# Substitutions in a nanobody directed at a HigA antidote protein

The target was a HigA-family addiction module antidote protein from Hyphomicrobiales.

Target sequence: MRHKIPPTHPGEVLKEDFLGPMDMSANKLASHIGVPTNRITAIIRGERGVTAETALLFARAFGMSSDFWMGLQNSYDIETARDESEARISAVRKLPALNKKKAA

Starting nanobody (VHH), numbered sequentially along the chain: QVKLQQSGGGLVQPGGSLRLSCAASESVRRILRTGWYRQAPGNQRELVATIIMDEMIFYADSVKGRFTISRDNAKNTVYLQMNNLEPGDTAVYYCNLRQLDPGFRRVEYWGQGTQVTVSS

Predicted complex (target, then binder):
């Protein structure tokens, strides 16, 4: 098992792997897709998640599937919740099978 | 573990051409981007050329029209064709690959570096 690595926020990917290499500012991206600049900067800083609407806007802007962005957000949310509620989650037991039959 | 093996490079006169290669030790899934950086002595490492999501290609302004990045997926190799080389292109060139692992975490790999020297 790898030592735990912090979950990757979608904003890190946006900044480091899209905008940075493209030499594109948050303001320019925001203007291009018709949203306030602070939405983009908040995502980059990890203060705001990527919603379904934002994922669709990014998908159109970058020519890719919205599932990419929603996958990043989903993984971030799951791993964050796991870290925050580990004991509570671990205490939940699997439900009994509904089809348990009597021995014949 | 993925290993990036670089080849090519060397000494060339101004106006010459070189082709750099960077082969991954195995097939890599979910590549975010792959590209080339360079670092001259006393300077920070800078992006030269990159392919984002196997679709979008970007070049630093200083190399546009002279350098071409390409990828051969069957050989797991990315190339940098460098034409009309100038003394300012002298640097150690590094290939870089970034992927998402199955848990959607960013993972980054660097090649070992290849010296390119352009001198009259």
């Amino acid at each position: 098992m790898r030592h735990k690595i912090p979950p990757t926020h979608p904003g890190e990917v946006l900044k480091e792997d899209f905008l940075g290499p493209m030499d594109m500012s948050a303001n320019k991206l925001a203007s291009h897709i018709g949203v306030p600049t602070n939405r983009i900067t908040a995502i980059i800083r990890g203060e705001r998640g990527v919603t379904a609407e934002t994922a669709l806007l990014f998908a159109r802007a970058f020519g890719m599937s919205s599932d990419f962005w929603m996958g990043l957000q989903n993984s971030y949310d799951i791993e964050t919740a796991r870290d925050e509620s580990e004991a509570r989650i671990s205490a939940v037991r699997k439900l009994p099978a509904l089809n348990k039959k009597k021995a014949a | 573990q993925v290993k990036l093996q670089q080849s090519g490079g060397g000494l060339v006169q101004p106006g010459g051409s070189l082709r750099l290669s960077c082969a991954a030790s195995e097939s890599v899934r979910r590549i975010l981007r792959t590209g080339w950086y360079r670092q001259a002595p006393g300077n920070q490492r800078e992006l030269v050329a990159t392919i984002i999501m196997d679709e979008m290609i970007f070049y630093a302004d200083s190399v546009k029209g002279r350098f071409t990045i390409s990828r051969d997926n069957a050989k797991n190799t990315v190339y940098l064709q460098m034409n009309n080389l100038e003394p300012g292109d002298t640097a150690v060139y590094y290939c870089n690959l970034r992927q998402l692992d199955p848990g959607f975490r960013r993972v980054e790999y660097w090649g070992q570096g290849t010296q390119v020297t352009v001198s009259s």

All structures and binding effects were predicted by computation, and none was measured.

## E55I and G103T

Binding with E55I and G103T was predicted to improve over the starting design. In the binder's CDR2, E55 had only grazed target G63, whereas I55 packed against target F62 and M64, a nonpolar surface better suited to a hydrocarbon than to a carboxylate. In CDR3, G103 had made marginal contact with target S75, while T103 rested on target E79.

Binder M56 also gained contact with target M22, and binder R105 added packing on target P6 and a salt bridge to D83. The contributions of the two substitutions could not be separated, and both were carried forward.

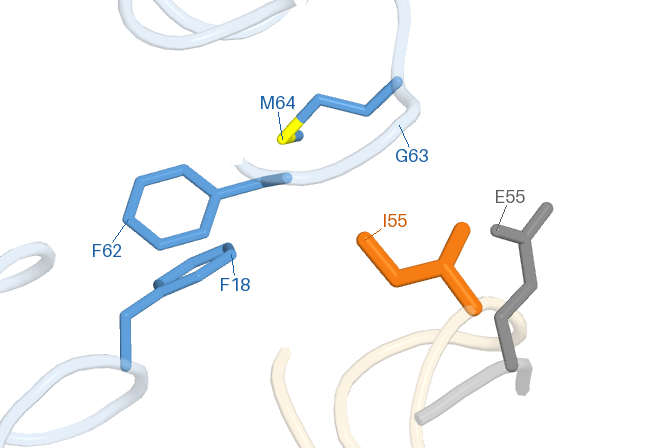
E55I near target F18, F62, G63 and M64, with the old side chain in gray, the new one in orange and target residues in blue. Here and below, any dashes link polar atoms that lie close in one sampled model; the text follows the consensus of the predictions, so the two can differ.

## L32I and L100I

Introduced together, L32I and L100I were a predicted setback relative to the best design so far. In CDR1, I32 kept the leucine's contact with target D17 but lost F68. In CDR3, I100 still met target L72, although binder T103 left target E79 and binder R105 stopped packing against target I5 and P6. Branching closer to the backbone may have disturbed the fit at either site. Neither substitution was kept.

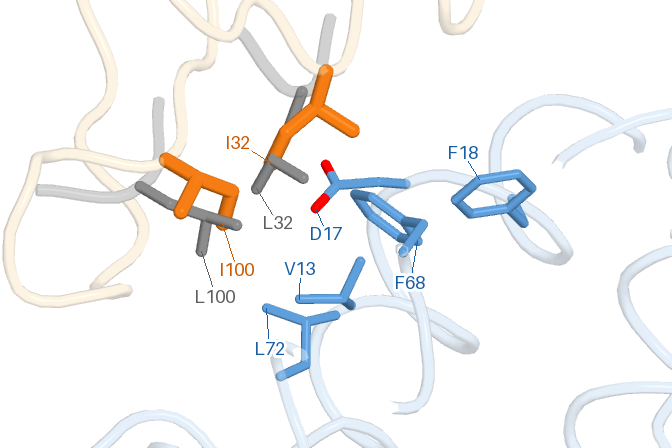
L32I and L100I with target V13, D17, F18, F68 and L72.

## M56I

The modelled effect of M56I on binding was detrimental. This CDR2 methionine had packed against target F18 and M22, whereas isoleucine only brushed M22 and F62. Both side chains are hydrophobic, so methionine's length and flexibility probably mattered in this sequence context. M56 was retained.

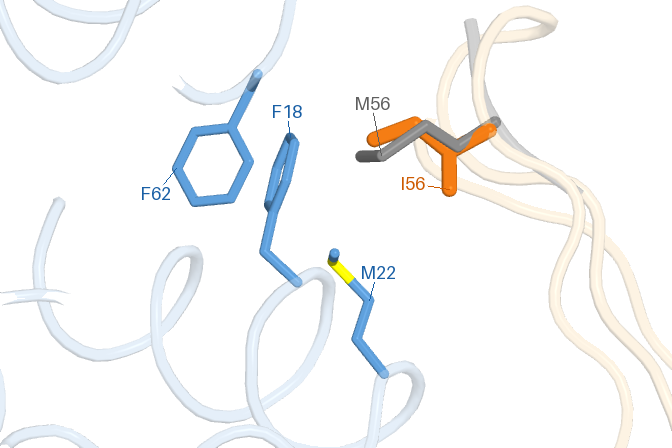
M56I beside target F18, M22 and F62.

## F104L

The binder with F104L was predicted to match the best design so far. At this CDR3 position, leucine covered the same helical target residues as phenylalanine: G71, L72 and S75. Binder L100 gained contact with target F68 and the backbone of binder T103 formed a hydrogen bond to target S75, while binder R105 lost its salt bridge to target D83. The variant was not adopted.

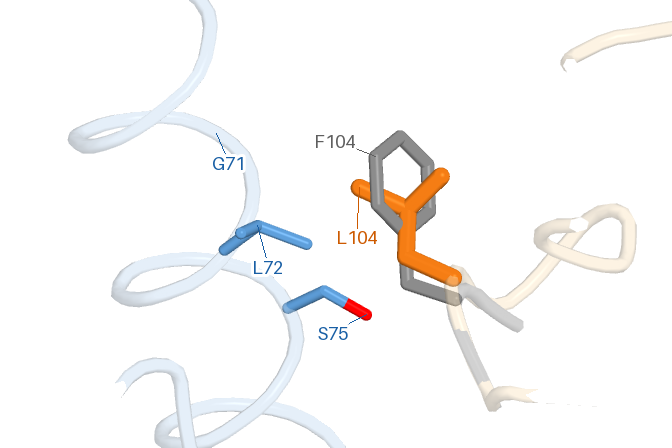
F104L against target G71, L72 and S75.

## F58V

Binding with F58V improved in the predictions. The CDR2 phenylalanine had rested on target M22, while valine made only glancing contact with target P21 and M22. Reduced contact did not explain the gain, although the bulky ring may have been awkward to accommodate. F58V joined E55I and G103T in the best design so far.

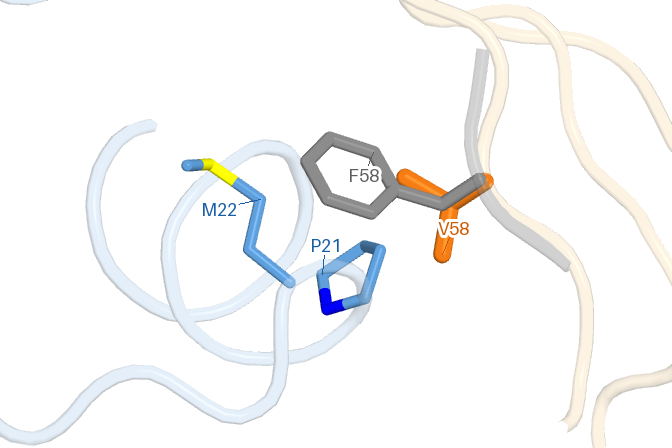
F58V near target P21 and M22.

## L32I and V107L

Introduced into this binder, L32I and V107L were neutral for predicted binding. I32 again held target D17 and lost F68. In CDR3, V107 had lacked a steady partner, whereas the longer leucine reached target I5. The lost and gained hydrophobic contacts may have offset each other, or both may have mattered little. The pair was not kept.

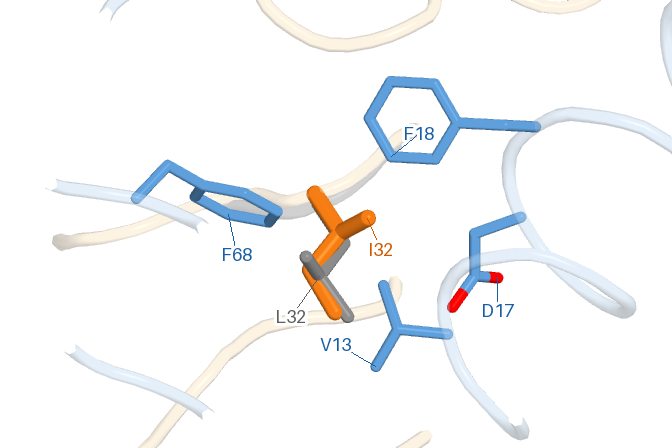
L32I with target V13, D17, F18 and F68.

## F104L in the V58 background

The computed effect of F104L on binding was again neutral. Leucine preserved the packing against target G71, L72 and S75, and the backbone hydrogen bond from binder T103 to target S75 reappeared. An aromatic ring seemed unnecessary on this part of the helix, but leucine offered no advantage and F104 remained.

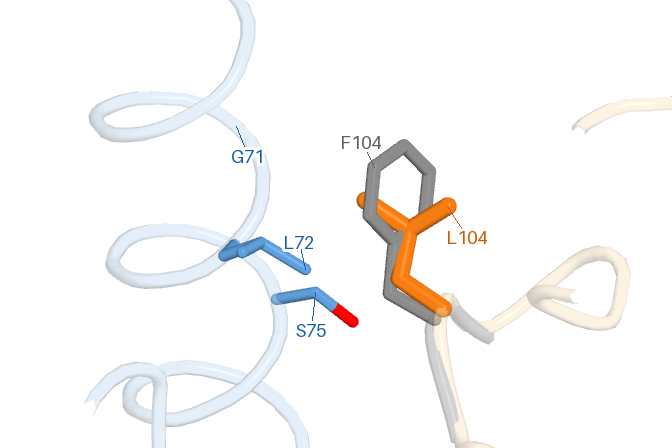
F104L beside target G71, L72 and S75.

## F104T

The binder with F104T was expected to bind about as well as the best design so far. The smaller threonine lost target G71 but still packed against L72 and S75, and it formed a hydrogen bond to S75. Binder I55 and V58 gained contacts with target F18 and P21, respectively. The site thus appeared to tolerate a small polar side chain able to pair with the target serine. The variant was not carried forward.

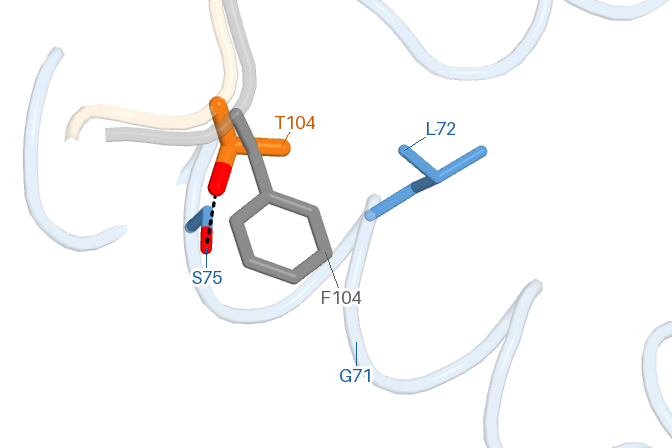
F104T with target G71, L72 and S75.

## R29L

Predicted binding held with R29L. Neither arginine nor leucine at this CDR1 position touched the target consistently, which probably explained why removing the charge made little difference. R29 was retained.

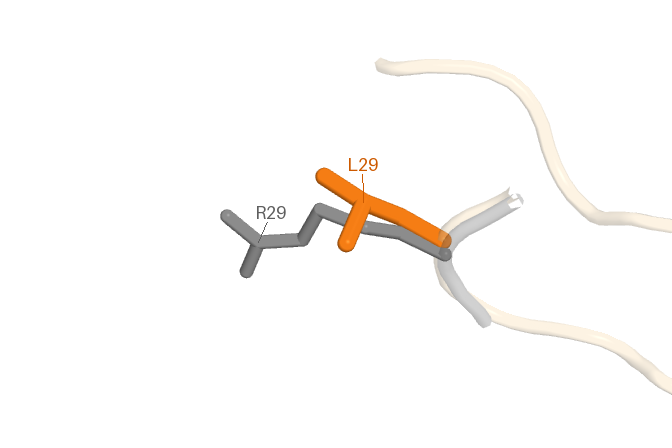
R29L, with no target residue close enough to be drawn.

## R33K

Introduced into CDR1, R33K was a large setback for predicted binding. Arginine had formed a salt bridge with target D17, donated a hydrogen bond to the E16 backbone and packed against D17 and P21. Lysine carried the same charge but made no lasting contact, perhaps because it lacks arginine's flat group of several hydrogen-bond donors.

Binder L47, I52 and I55 also lost contact with target P21, F18 and M64, respectively, although I55 gained F18. The disturbance therefore seemed to extend into the hydrophobic packing. The variant was discarded.

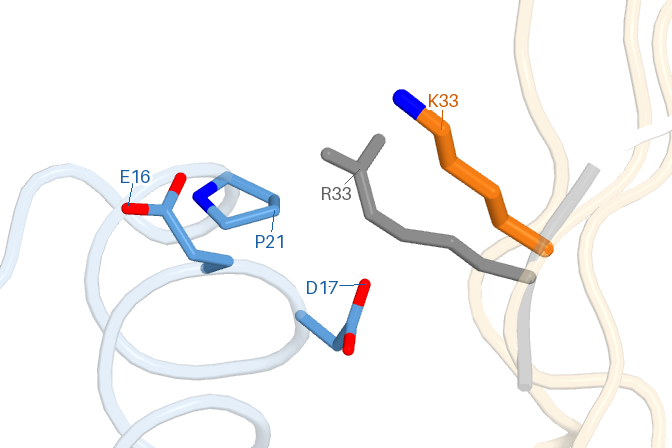
R33K near target E16, D17 and P21.

## L32I and M56I

The combined effect of L32I and M56I on modelled binding was neutral. I32 lost target F68, while I56 kept the methionine's contact with target M22, which binder V58 now also reached. Binder T103 exchanged packing on target E79 for a backbone hydrogen bond to S75, and binder R106 lost packing on target E12.

Unlike in the earlier M56I variant, M56 had no contact with target F18 to lose, a possible reason for the milder outcome. Neither substitution was adopted.

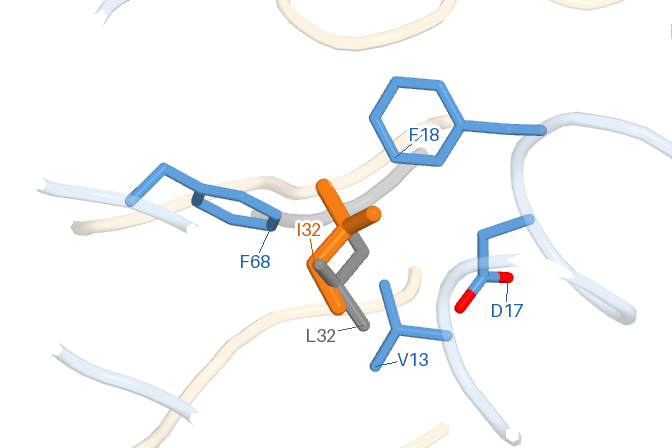
L32I beside target V13, D17, F18 and F68.

## R33Y and T103I

The binder with R33Y and T103I was predicted to fall far short of the best design so far. Y33 kept contact with target P21 but lost the interactions with E16 and D17, while I103 packed against target E79 as threonine had. Binder I55 lost target M64, and binder R105 lost target P6 and P7. A bulky ring beside the acidic residues was a plausible cause, but the effect of R33Y was not isolated. Both substitutions were dropped.

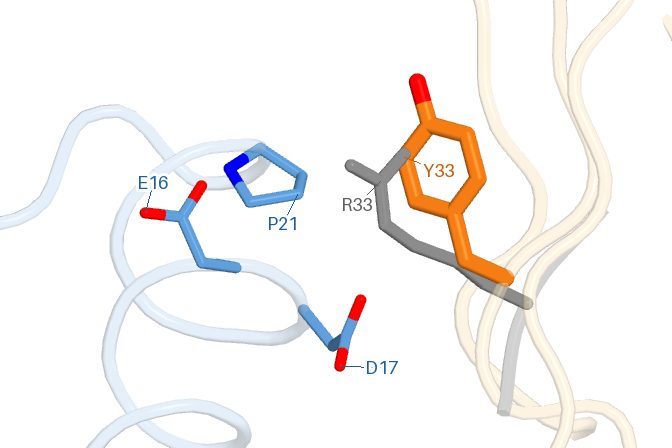
R33Y with target E16, D17 and P21.

## F104L and R106H

Binding with F104L and R106H was predicted to worsen. In CDR3, R106 had formed salt bridges with target E12 and D17 and a backbone hydrogen bond to T8. Histidine lost these and the packing on target E16, although it still met T8, E12 and V13 and hydrogen-bonded to D17. L104 kept target L72 and S75 but lost G71. Among other shifts, binder R98 lost its hydrogen bond to the target E16 backbone.

Because F104L alone had been neutral, the likelier cause was replacing a long cation between two carboxylates with a shorter, mostly uncharged ring. The pair was not kept.

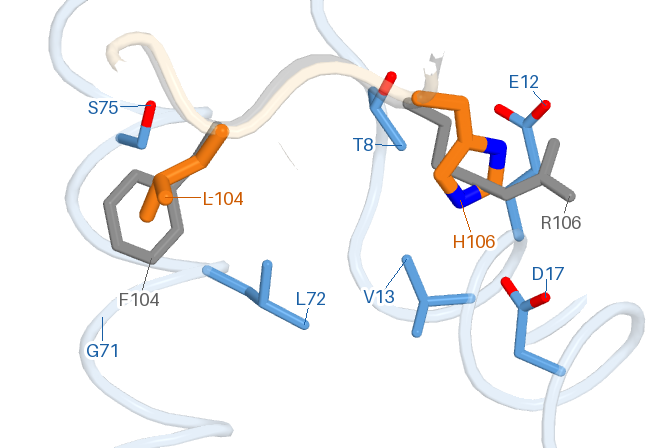
R106H and F104L with target T8, E12, V13, D17, G71, L72 and S75.

## R33S

Introduced into this binder, R33S was an improvement for predicted binding. Serine gave up arginine's salt bridge, hydrogen bond and packing, and only skimmed target D17. The sole gain elsewhere was packing of binder R106 against that aspartate.

The contacts did not fully explain the result. Binder R98 and R106 also engaged target D17, so a small residue may have relieved crowding that lysine and tyrosine could not. R33S was carried forward.

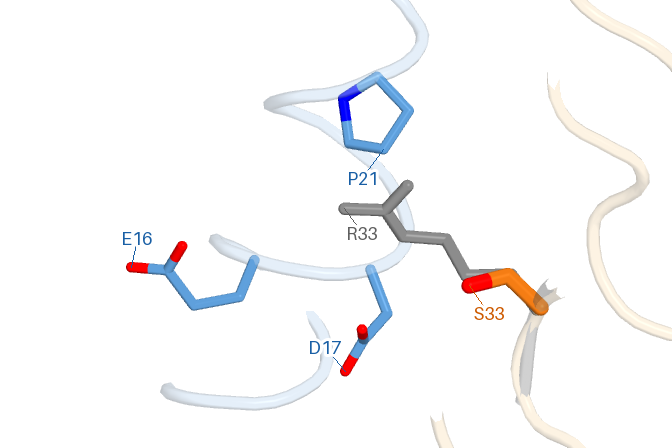
R33S near target E16, D17 and P21.

## F104L in the S33 background

The effect of F104L on predicted binding remained neutral against the updated design. Leucine again covered target G71, L72 and S75, and the backbone of binder T103 again bonded to target S75. That recurring hydrogen bond brought no evident net benefit, and F104 was retained.

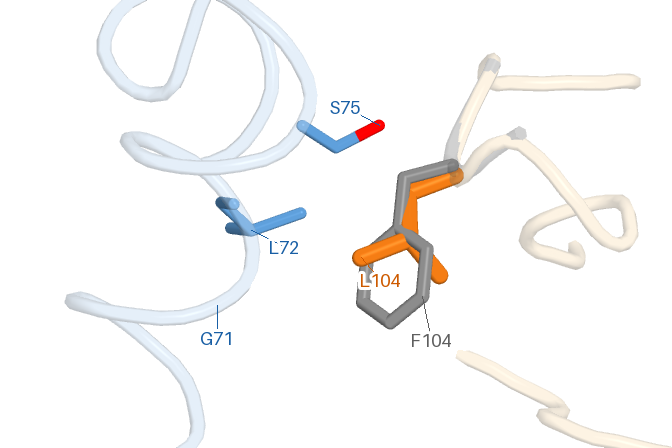
F104L alongside target G71, L72 and S75.

## L32I

The binder with L32I alone matched the best design so far in the predictions. Isoleucine stayed against target D17 and lost F68, with no changes elsewhere. This suggested that the contact was dispensable, and that the earlier setback with L32I and L100I had arisen from L100I or the combination, although the background differed. L32 was kept.

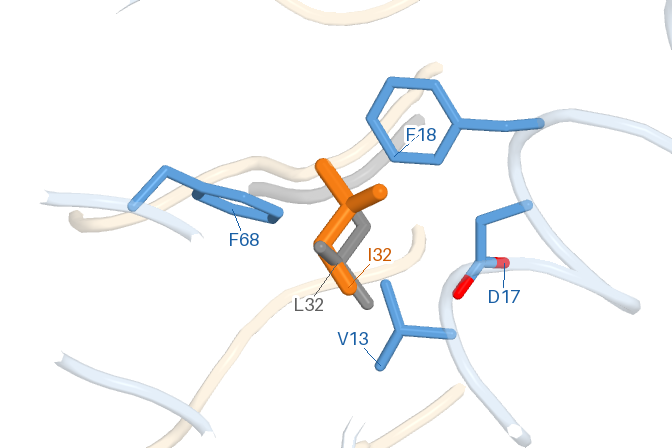
L32I near target V13, D17, F18 and F68.

## L100H

Modelled binding worsened sharply with L100H. Leucine had packed against target F68 and L72, whereas histidine reached only L72. Binder F104 also lost target G71 and L72, and binder T103 lost target E79. A polar ring probably fitted this hydrophobic patch poorly and unsettled the adjoining stretch of CDR3. The variant was discarded.

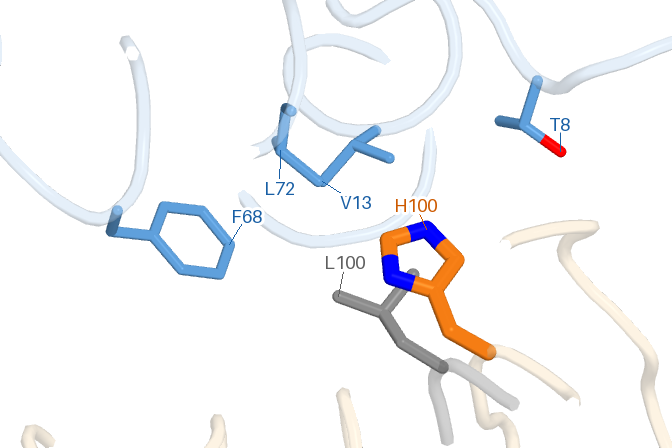
L100H with target T8, V13, F68 and L72.

## L32I and M56I in the S33 background

Introduced into the S33 binder, L32I and M56I were a neutral change for computed binding. I32 lost target F68, while I56 kept target M22 and added F62. Binder M53 and V58 gained target F18 and M22, respectively. In CDR3, T103 and R105 lost packing on target E79, and R105 also left target P6. Gains in CDR2 may have balanced the losses, and the pair was not adopted.

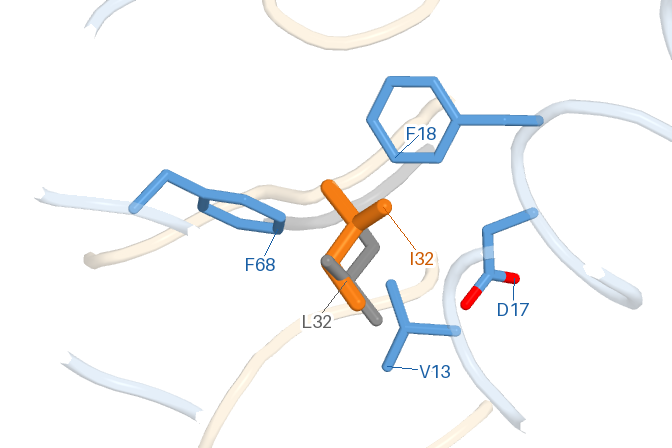
L32I alongside target V13, D17, F18 and F68.

## V58N

The predicted effect of V58N on binding was detrimental. Valine had lightly touched target P21 and M22, whereas asparagine formed a hydrogen bond to the P21 backbone. Binder M53 gained target F18, and binder R105 gained target H3 and no longer lay close to the like-charged target K4. These apparently favorable changes did not account for the decline. Removing water from an amide beside nonpolar residues may have cost more than the hydrogen bond returned. V58 was retained.

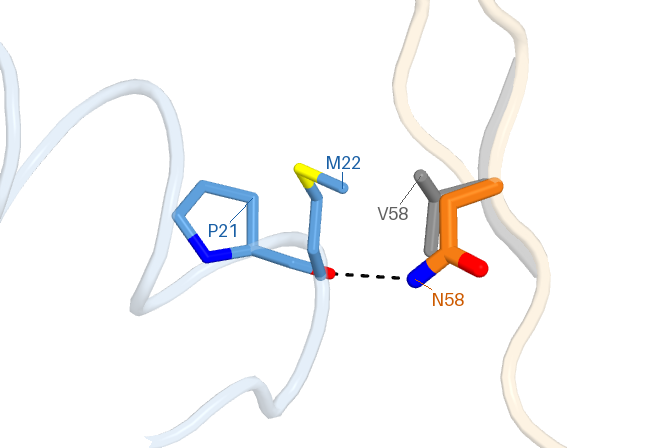
V58N beside target P21 and M22.

## The design with R33S, E55I, F58V and G103T

The best design overall carried R33S, E55I, F58V and G103T. It was predicted to bind far better than the starting nanobody, and its interface was modelled with confidence.

Final sequence: QVKLQQSGGGLVQPGGSLRLSCAASESVRRILSTGWYRQAPGNQRELVATIIMDIMIVYADSVKGRFTISRDNAKNTVYLQMNNLEPGDTAVYYCNLRQLDPTFRRVEYWGQGTQVTVSS

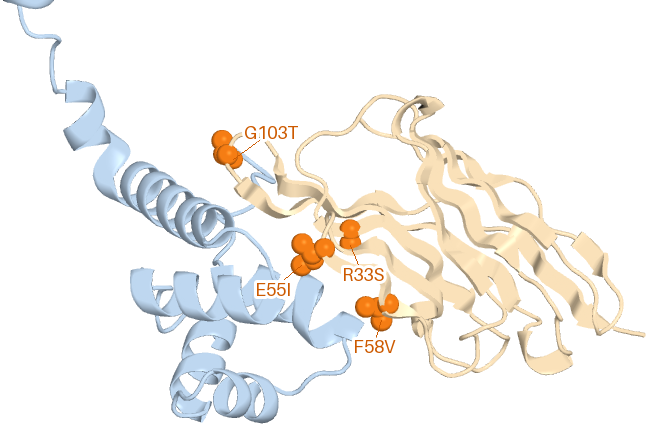
The final complex, with the target in pale blue, the binder in pale orange and side chains that differ from the start as orange spheres.

## What the predictions favored against this target

The predictions favored nonpolar side chains over the target surface formed by F18, P21, M22, M64, F68 and L72. Binder L32, L47, I52, M53, I55, M56 and L100 supplied this coverage. Leucine was the preferred residue tried at position 100, while I55 and T103 were supported only as a pair. Methionine was the safer choice at 56, where tolerance of isoleucine depended on context.

Three CDR3 arginines carried the charged part of the interface. Binder R98 and R106 paired with target D17, and binder R105 with target E79 and D83. Only R106 was substituted, and that variant pointed to keeping a long, positively charged side chain.

Smaller residues were favored at two binder positions, serine at 33 and valine at 58, despite making less contact. Position 104 accepted phenylalanine, leucine or threonine, position 32 accepted isoleucine, and position 29 accepted leucine. The predictions argued against histidine at 100, asparagine at 58 and lysine at 33, and, less directly, against tyrosine at 33, isoleucine at 100 and histidine at 106. Neither conserving a charge nor adding a hydrogen bond was enough to ensure that predicted binding held.